# Shaping a minibinder for a CBS domain-containing protein

The target is a CBS domain-containing protein.

Target sequence: MPESPYRVSDVMTHTVVAVGSEASFKEIVALLDEWKVSALPVLAGEGRVVGVVSEADLLLKEEFRDTEQGDLADRVKAGAVTAGELMSAPAVTVHADASLAEAARIMARRHVKRLPVVDGVGLLQGVVSRSDLLKVFLRSDEEIAEEIRGSVLGQLPFTEPLSVSVTEGVVTLGGALPDRALVPVLARAVRAVEGVVDIRLDLTHR

Starting binder: MFEDFKLEGEFLDEEDLKKFRELFKKLLKKFGDVPVKYSKTPDKQTATFYDENGNILVVLMARKKERR

All structures and outcomes here are computed predictions, untested by experiment.

## The pairing strand and its loop

Problem: Binder L60, on the third strand, rests against target V17. How does L60Q affect the favourability of binding?

Solution: Predicted favourability falls sharply, and no reliable bound arrangement emerges. Polar glutamine probably suits this hydrophobic spot poorly, so L60 stays.

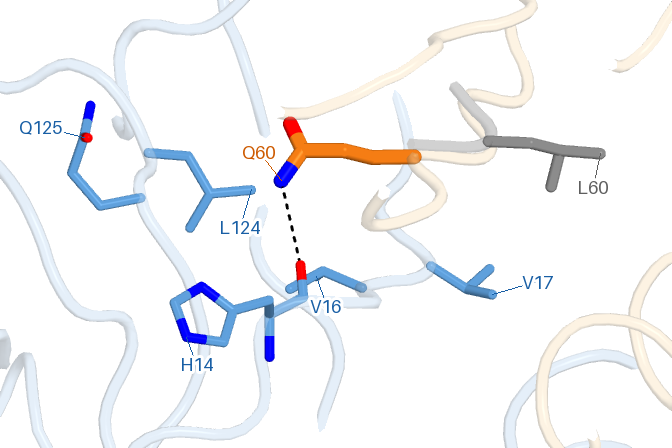
L60Q near target V16 and V17, with the old side chain gray, the new one orange and target residues blue. Here and below, any dashes link polar atoms that lie close in one sampled model; the description keeps to bonds found in a majority of the models.

Problem: Binder loop residue I56 lies against target G20. Is I56S worth synthesizing for tighter binding?

Solution: No, it is predicted to bind worse. Serine only grazes target G20 and E22, and is probably too small and polar to replace isoleucine.

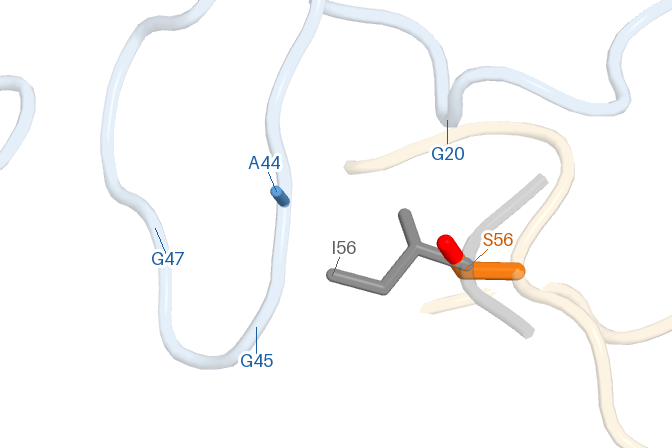
I56S near target G20 and G45.

## The end of the helix and the loops

Problem: Binder F31, on the helix, leans on target E27. Does F31R reduce binding?

Solution: No, predicted binding increases, and the substitution is kept. Arginine forms a salt bridge with target E27, likely a better partner for that carboxylate than an aromatic ring.

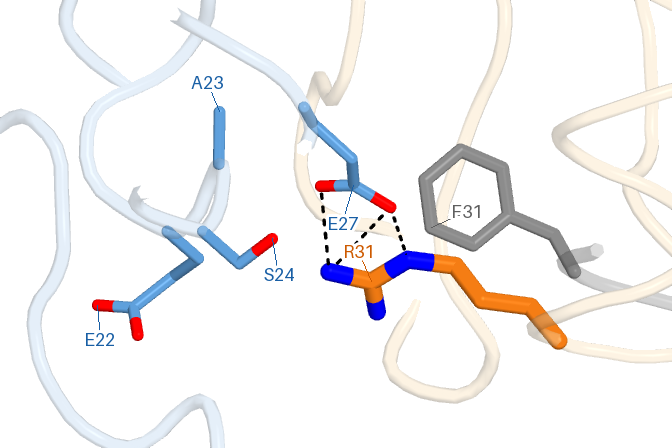
F31R near target E22 and E27, with the old binder overlaid on the new pose.

Problem: Binder R31 now pairs with target E27. How does R31E compare with the best design so far?

Solution: It is predicted to bind far worse. Glutamate finds no lasting contact, presumably because attraction has become repulsion.

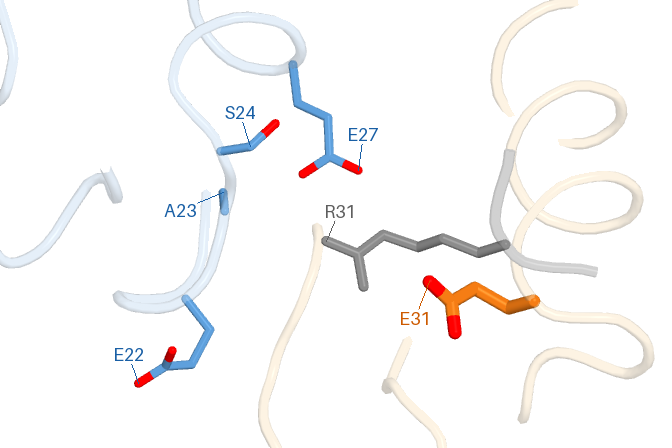
R31E near target E22 and E27.

Problem: On the binder helix, K26 skims target E34, while K30 skims target S24, K26 and E27. How do K26Q and K30R affect the favourability of binding?

Solution: It goes up in the prediction, and both are carried forward. Binder Q26 just reaches target A30, while R30 settles against target K26 and E27. That packing may outweigh the nearby positive charge, though neither substitution is tested alone.

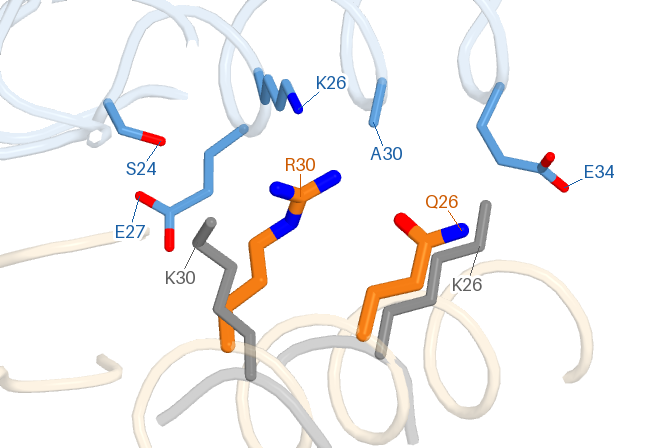
K26Q and K30R near target K26, E27 and A30.

Problem: Binder R31 now hydrogen-bonds to the target's E22 backbone as well as pairing with its E27, and binder I56 touches target G20 and G45. Is R31Y with I56L worth synthesizing?

Solution: No, predicted binding is far worse. Tyrosine only brushes target E27 and L31, while leucine still meets target G20. The lost salt bridge is a plausible cause, but I56L may contribute.

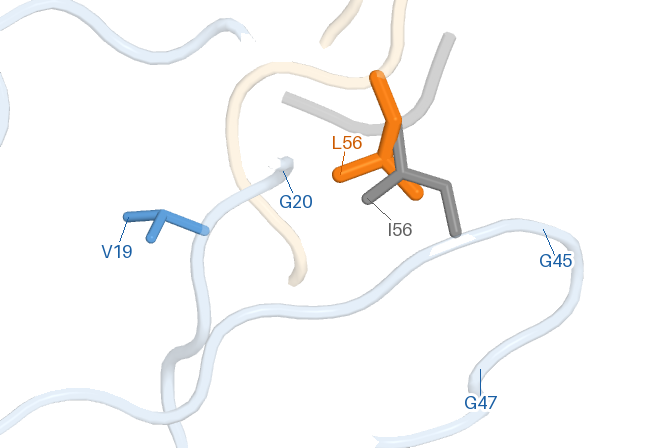
I56L near target G20 and G45.

Problem: Binder strand residue R63 touches target M12 and hydrogen-bonds to the backbones of target H14 and Q125. Binder R68, in the tail, touches target Y6. Do R63H and R68F reduce binding?

Solution: No, predicted binding holds, though neither is adopted. Phenylalanine has no stable contact, but histidine preserves both hydrogen bonds and the packing, suggesting that arginine is dispensable here.

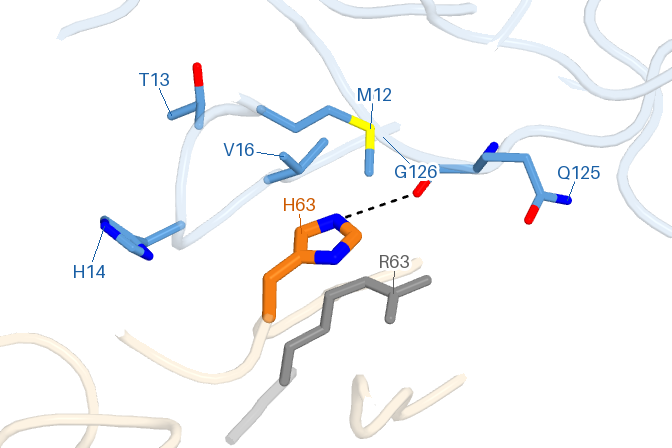
R63H near target M12, H14 and Q125.

Problem: Binder R31 holds target E22 and E27. In the binder's tail, K64 grazes target H14 and K65 rests on it. Following R31T, K64H and K65F, how does binding compare?

Solution: It is predicted to be far worse than in the best design so far. None of the new residues keeps a steady contact. Losing the salt bridge probably matters, although the effects cannot be separated.

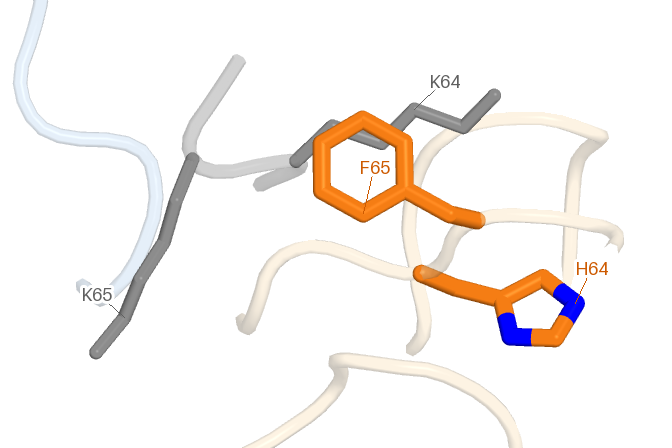
K64H and K65F, with the old binder overlaid on the new pose and no target residue close enough to draw.

## The helix face and the neighbouring strand

Problem: Binder helix residue K19 lies against target E34 and W35. Binder L57 pairs backbones with target G20 and touches target A23. How do K19F and L57N affect the favourability of binding?

Solution: Computed favourability drops steeply. Phenylalanine retains only target W35. Asparagine keeps the backbone pairing and hydrogen-bonds to target E27, but leaves target A23. Lost packing at either position could be responsible.

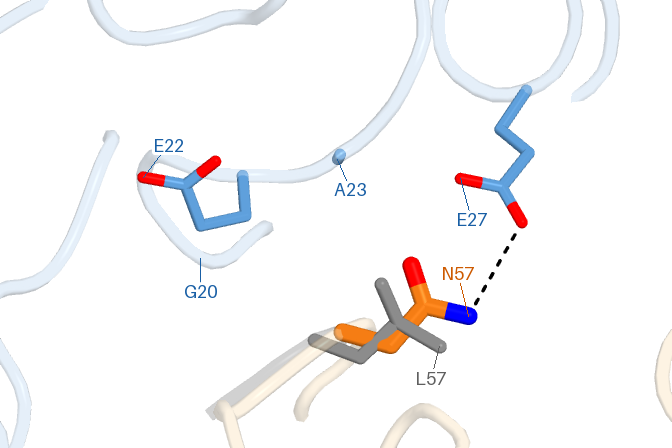
L57N near target G20, A23 and E27.

Problem: Binder F20, on the helix, brushes target W35, which binder L60 now rests against. Is F20P with L60N worth making?

Solution: No, binding is expected to be far worse, and the binder cannot be placed with confidence. Proline may disrupt the helix, while asparagine, like glutamine earlier, puts a polar group in a hydrophobic spot.

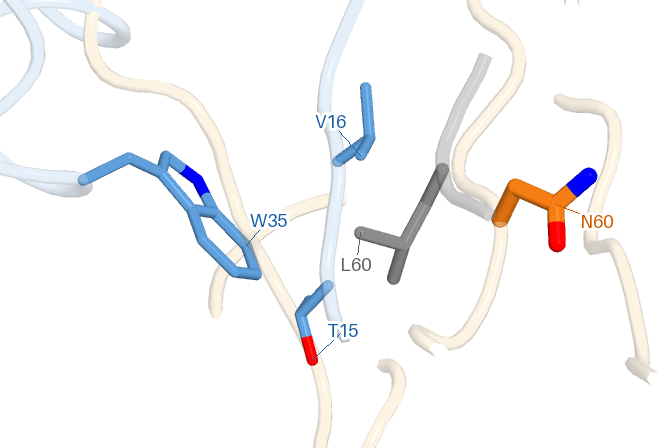
L60N near target T15, V16 and W35, with the variant overlaid on the earlier design's pose.

Problem: Binder L23, in mid-helix, touches target L31. Does L23T reduce binding?

Solution: No, modelled binding holds, and the best design so far is unchanged. Threonine keeps that contact and hydrogen-bonds to target W35, perhaps offsetting contacts lost elsewhere.

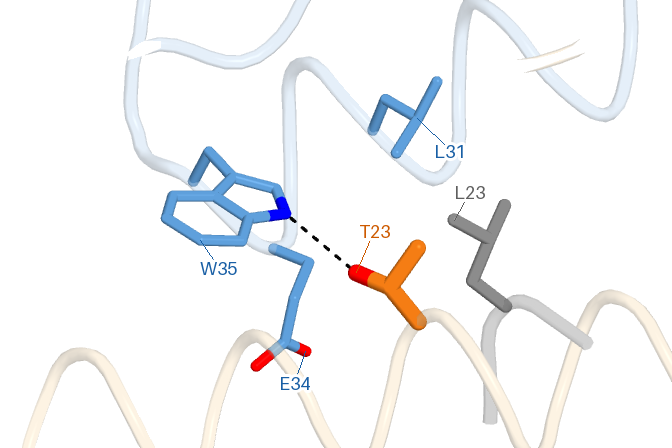
L23T near target L31 and W35.

Problem: Binder K19 contacts target E34 and W35. How does K19L compare with the best design so far?

Solution: It is predicted to bind worse, although leucine touches both residues. Binder E22 now sits close to target E34, so removing lysine's positive charge may leave their repulsion uncompensated.

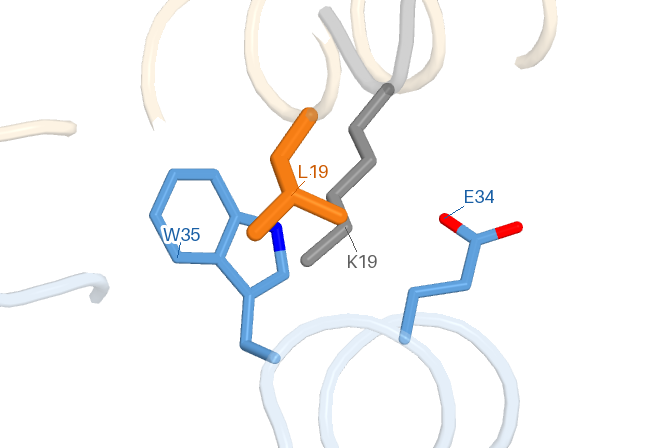
K19L near target E34 and W35.

Problem: Binder M61 pairs backbones with target V16 and lies against target L124 and Q125, while binder R68 touches target Y6. How do M61R and R68K affect the favourability of binding?

Solution: It is predicted to go down. Binder R61 adds hydrogen bonds to the target's L124 and Q125 backbones but loses packing against L124, and K68 makes no lasting contact. The new bonds may not repay the loss of methionine's hydrophobic fit, though neither substitution is isolated.

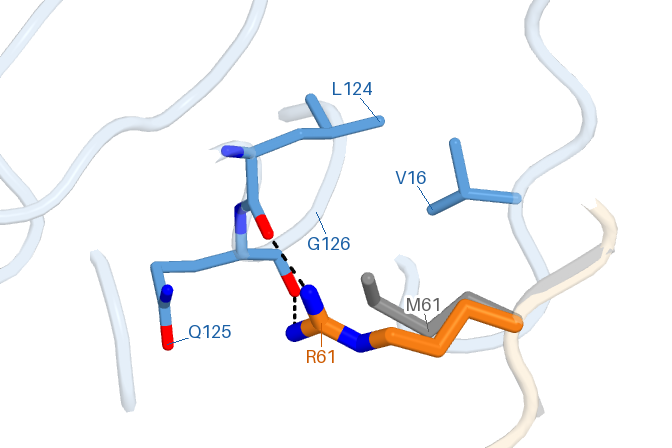
M61R near target V16, L124 and Q125.

## Around the ends of the helix

Problem: On the binder helix, L28 has no regular target partner, while R31 engages target E22 and E27. Is L28M with R31Y worth synthesizing?

Solution: No, predicted binding is far worse. The binder shifts, methionine finds no partner, and tyrosine only skims target E27 and L31. Both designs containing R31Y fare poorly, pointing toward the missing arginine.

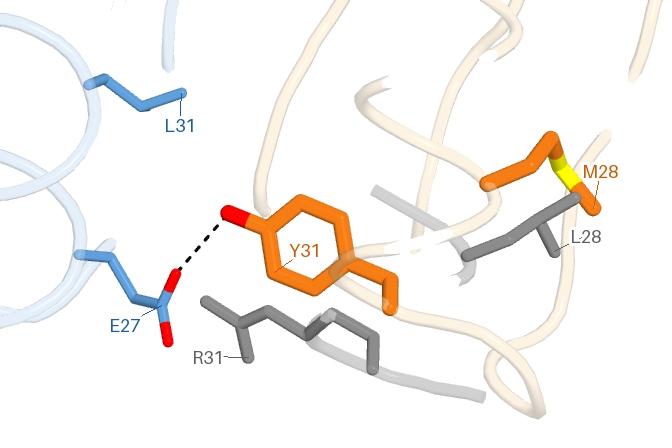
L28M and R31Y with target E27 and L31, the old binder overlaid on the new pose.

Problem: Binder loop residue L12 just reaches target T15. Does L12M reduce binding?

Solution: No, predicted binding holds, and L12 stays. Methionine makes no persistent contact, suggesting that this position contributes little.

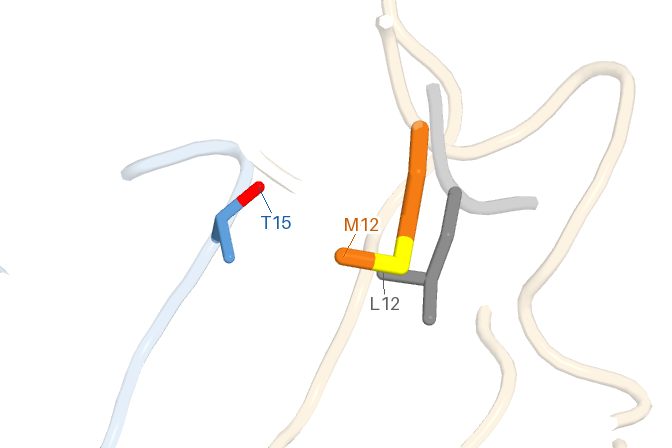
L12M near target T15.

Problem: Binder R31 engages target E22 and E27; K44, on the binder's second strand, grazes target L124 and Q125; and binder L57 meets target G20 and A23. How does binding compare following R31N, K44Y and L57K?

Solution: It is computed to be far worse than in the best design so far. Asparagine hardly reaches target E27, and tyrosine has no steady partner. Binder K57 keeps its backbone bond and touches target E27, apparently without replacing the lost salt bridge.

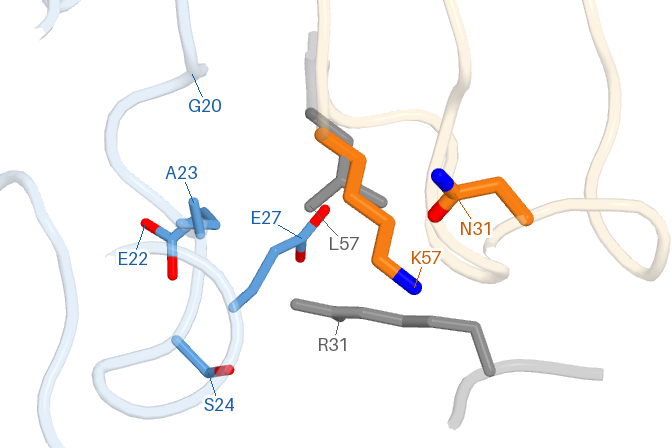
R31N and L57K near target G20, A23 and E27.

## The loop before the strand and the middle of the helix

Problem: Binder I56 sits against target G20 and G45. How does I56V affect the favourability of binding?

Solution: It is essentially unaffected in the prediction, so I56 stays. Valine still touches target G45 and, unlike serine, probably offers enough hydrophobic surface.

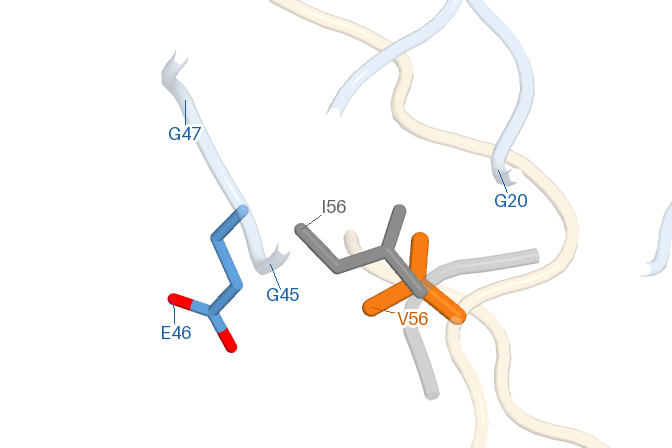
I56V near target G20 and G45.

Problem: Along the binder helix, K19 touches target E34 and W35, L23 touches target L31, and Q26 grazes target A30. Is a design with K19L, L23T and Q26M worth synthesizing?

Solution: Yes, likely so: predicted binding improves, and all three are kept. Leucine retains lysine's partners, threonine hydrogen-bonds to target E34 and W35, and methionine nestles against target A30 and L31. Alone, K19L is unfavourable and L23T neutral, so the gain probably comes from methionine's packing or from the substitutions cooperating.

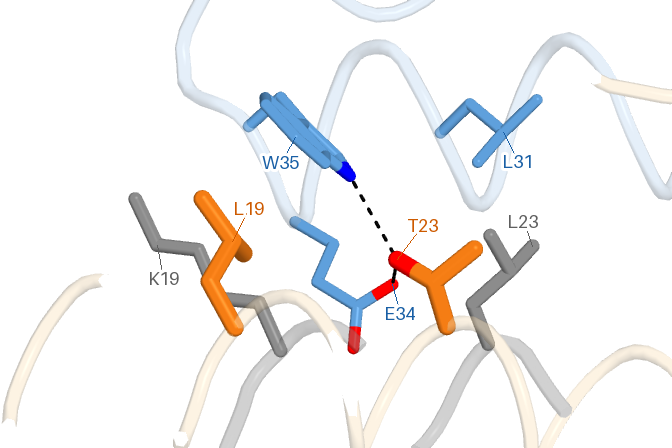
K19L and L23T near target L31, E34 and W35.

## The whole interface

The best design overall carries K19L, L23T, K26M, K30R and F31R, and is predicted to bind far better than the starting binder.

Final sequence: MFEDFKLEGEFLDEEDLKLFRETFKMLLKRRGDVPVKYSKTPDKQTATFYDENGNILVVLMARKKERR

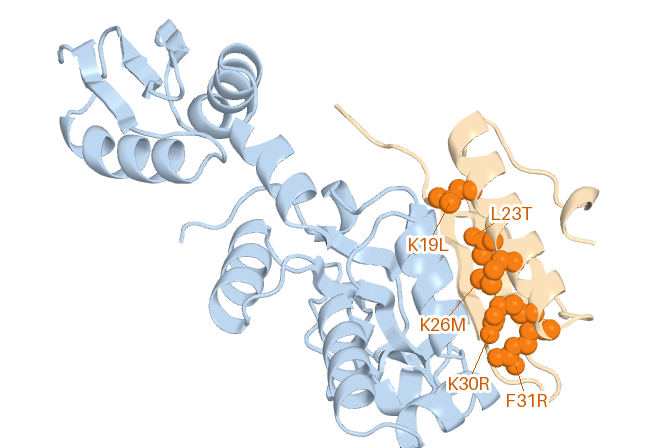
The final complex, with the target pale blue, the binder pale orange and side chains that differ from the start as orange spheres.

The predictions favour a binder whose strand residues 57, 59, 61 and 63 pair backbones with target G20, A18, V16 and H14. Around that strand they favour hydrophobic side chains: leucine at 60, isoleucine or valine at 56 and, less certainly, leucine at 57 and methionine at 61.

On the binder helix, the clearest preference is arginine at 31, facing target E27. Arginine at 30 accompanies a predicted gain, as does the combination of L19, T23 and M26, which brings packing and hydrogen bonds to target A30, L31, E34 and W35.

The predictions argue against replacing binder R31, placing polar amides at 60, shrinking 56 to serine, or introducing K19L alone. Proline within the helix is probably best avoided too.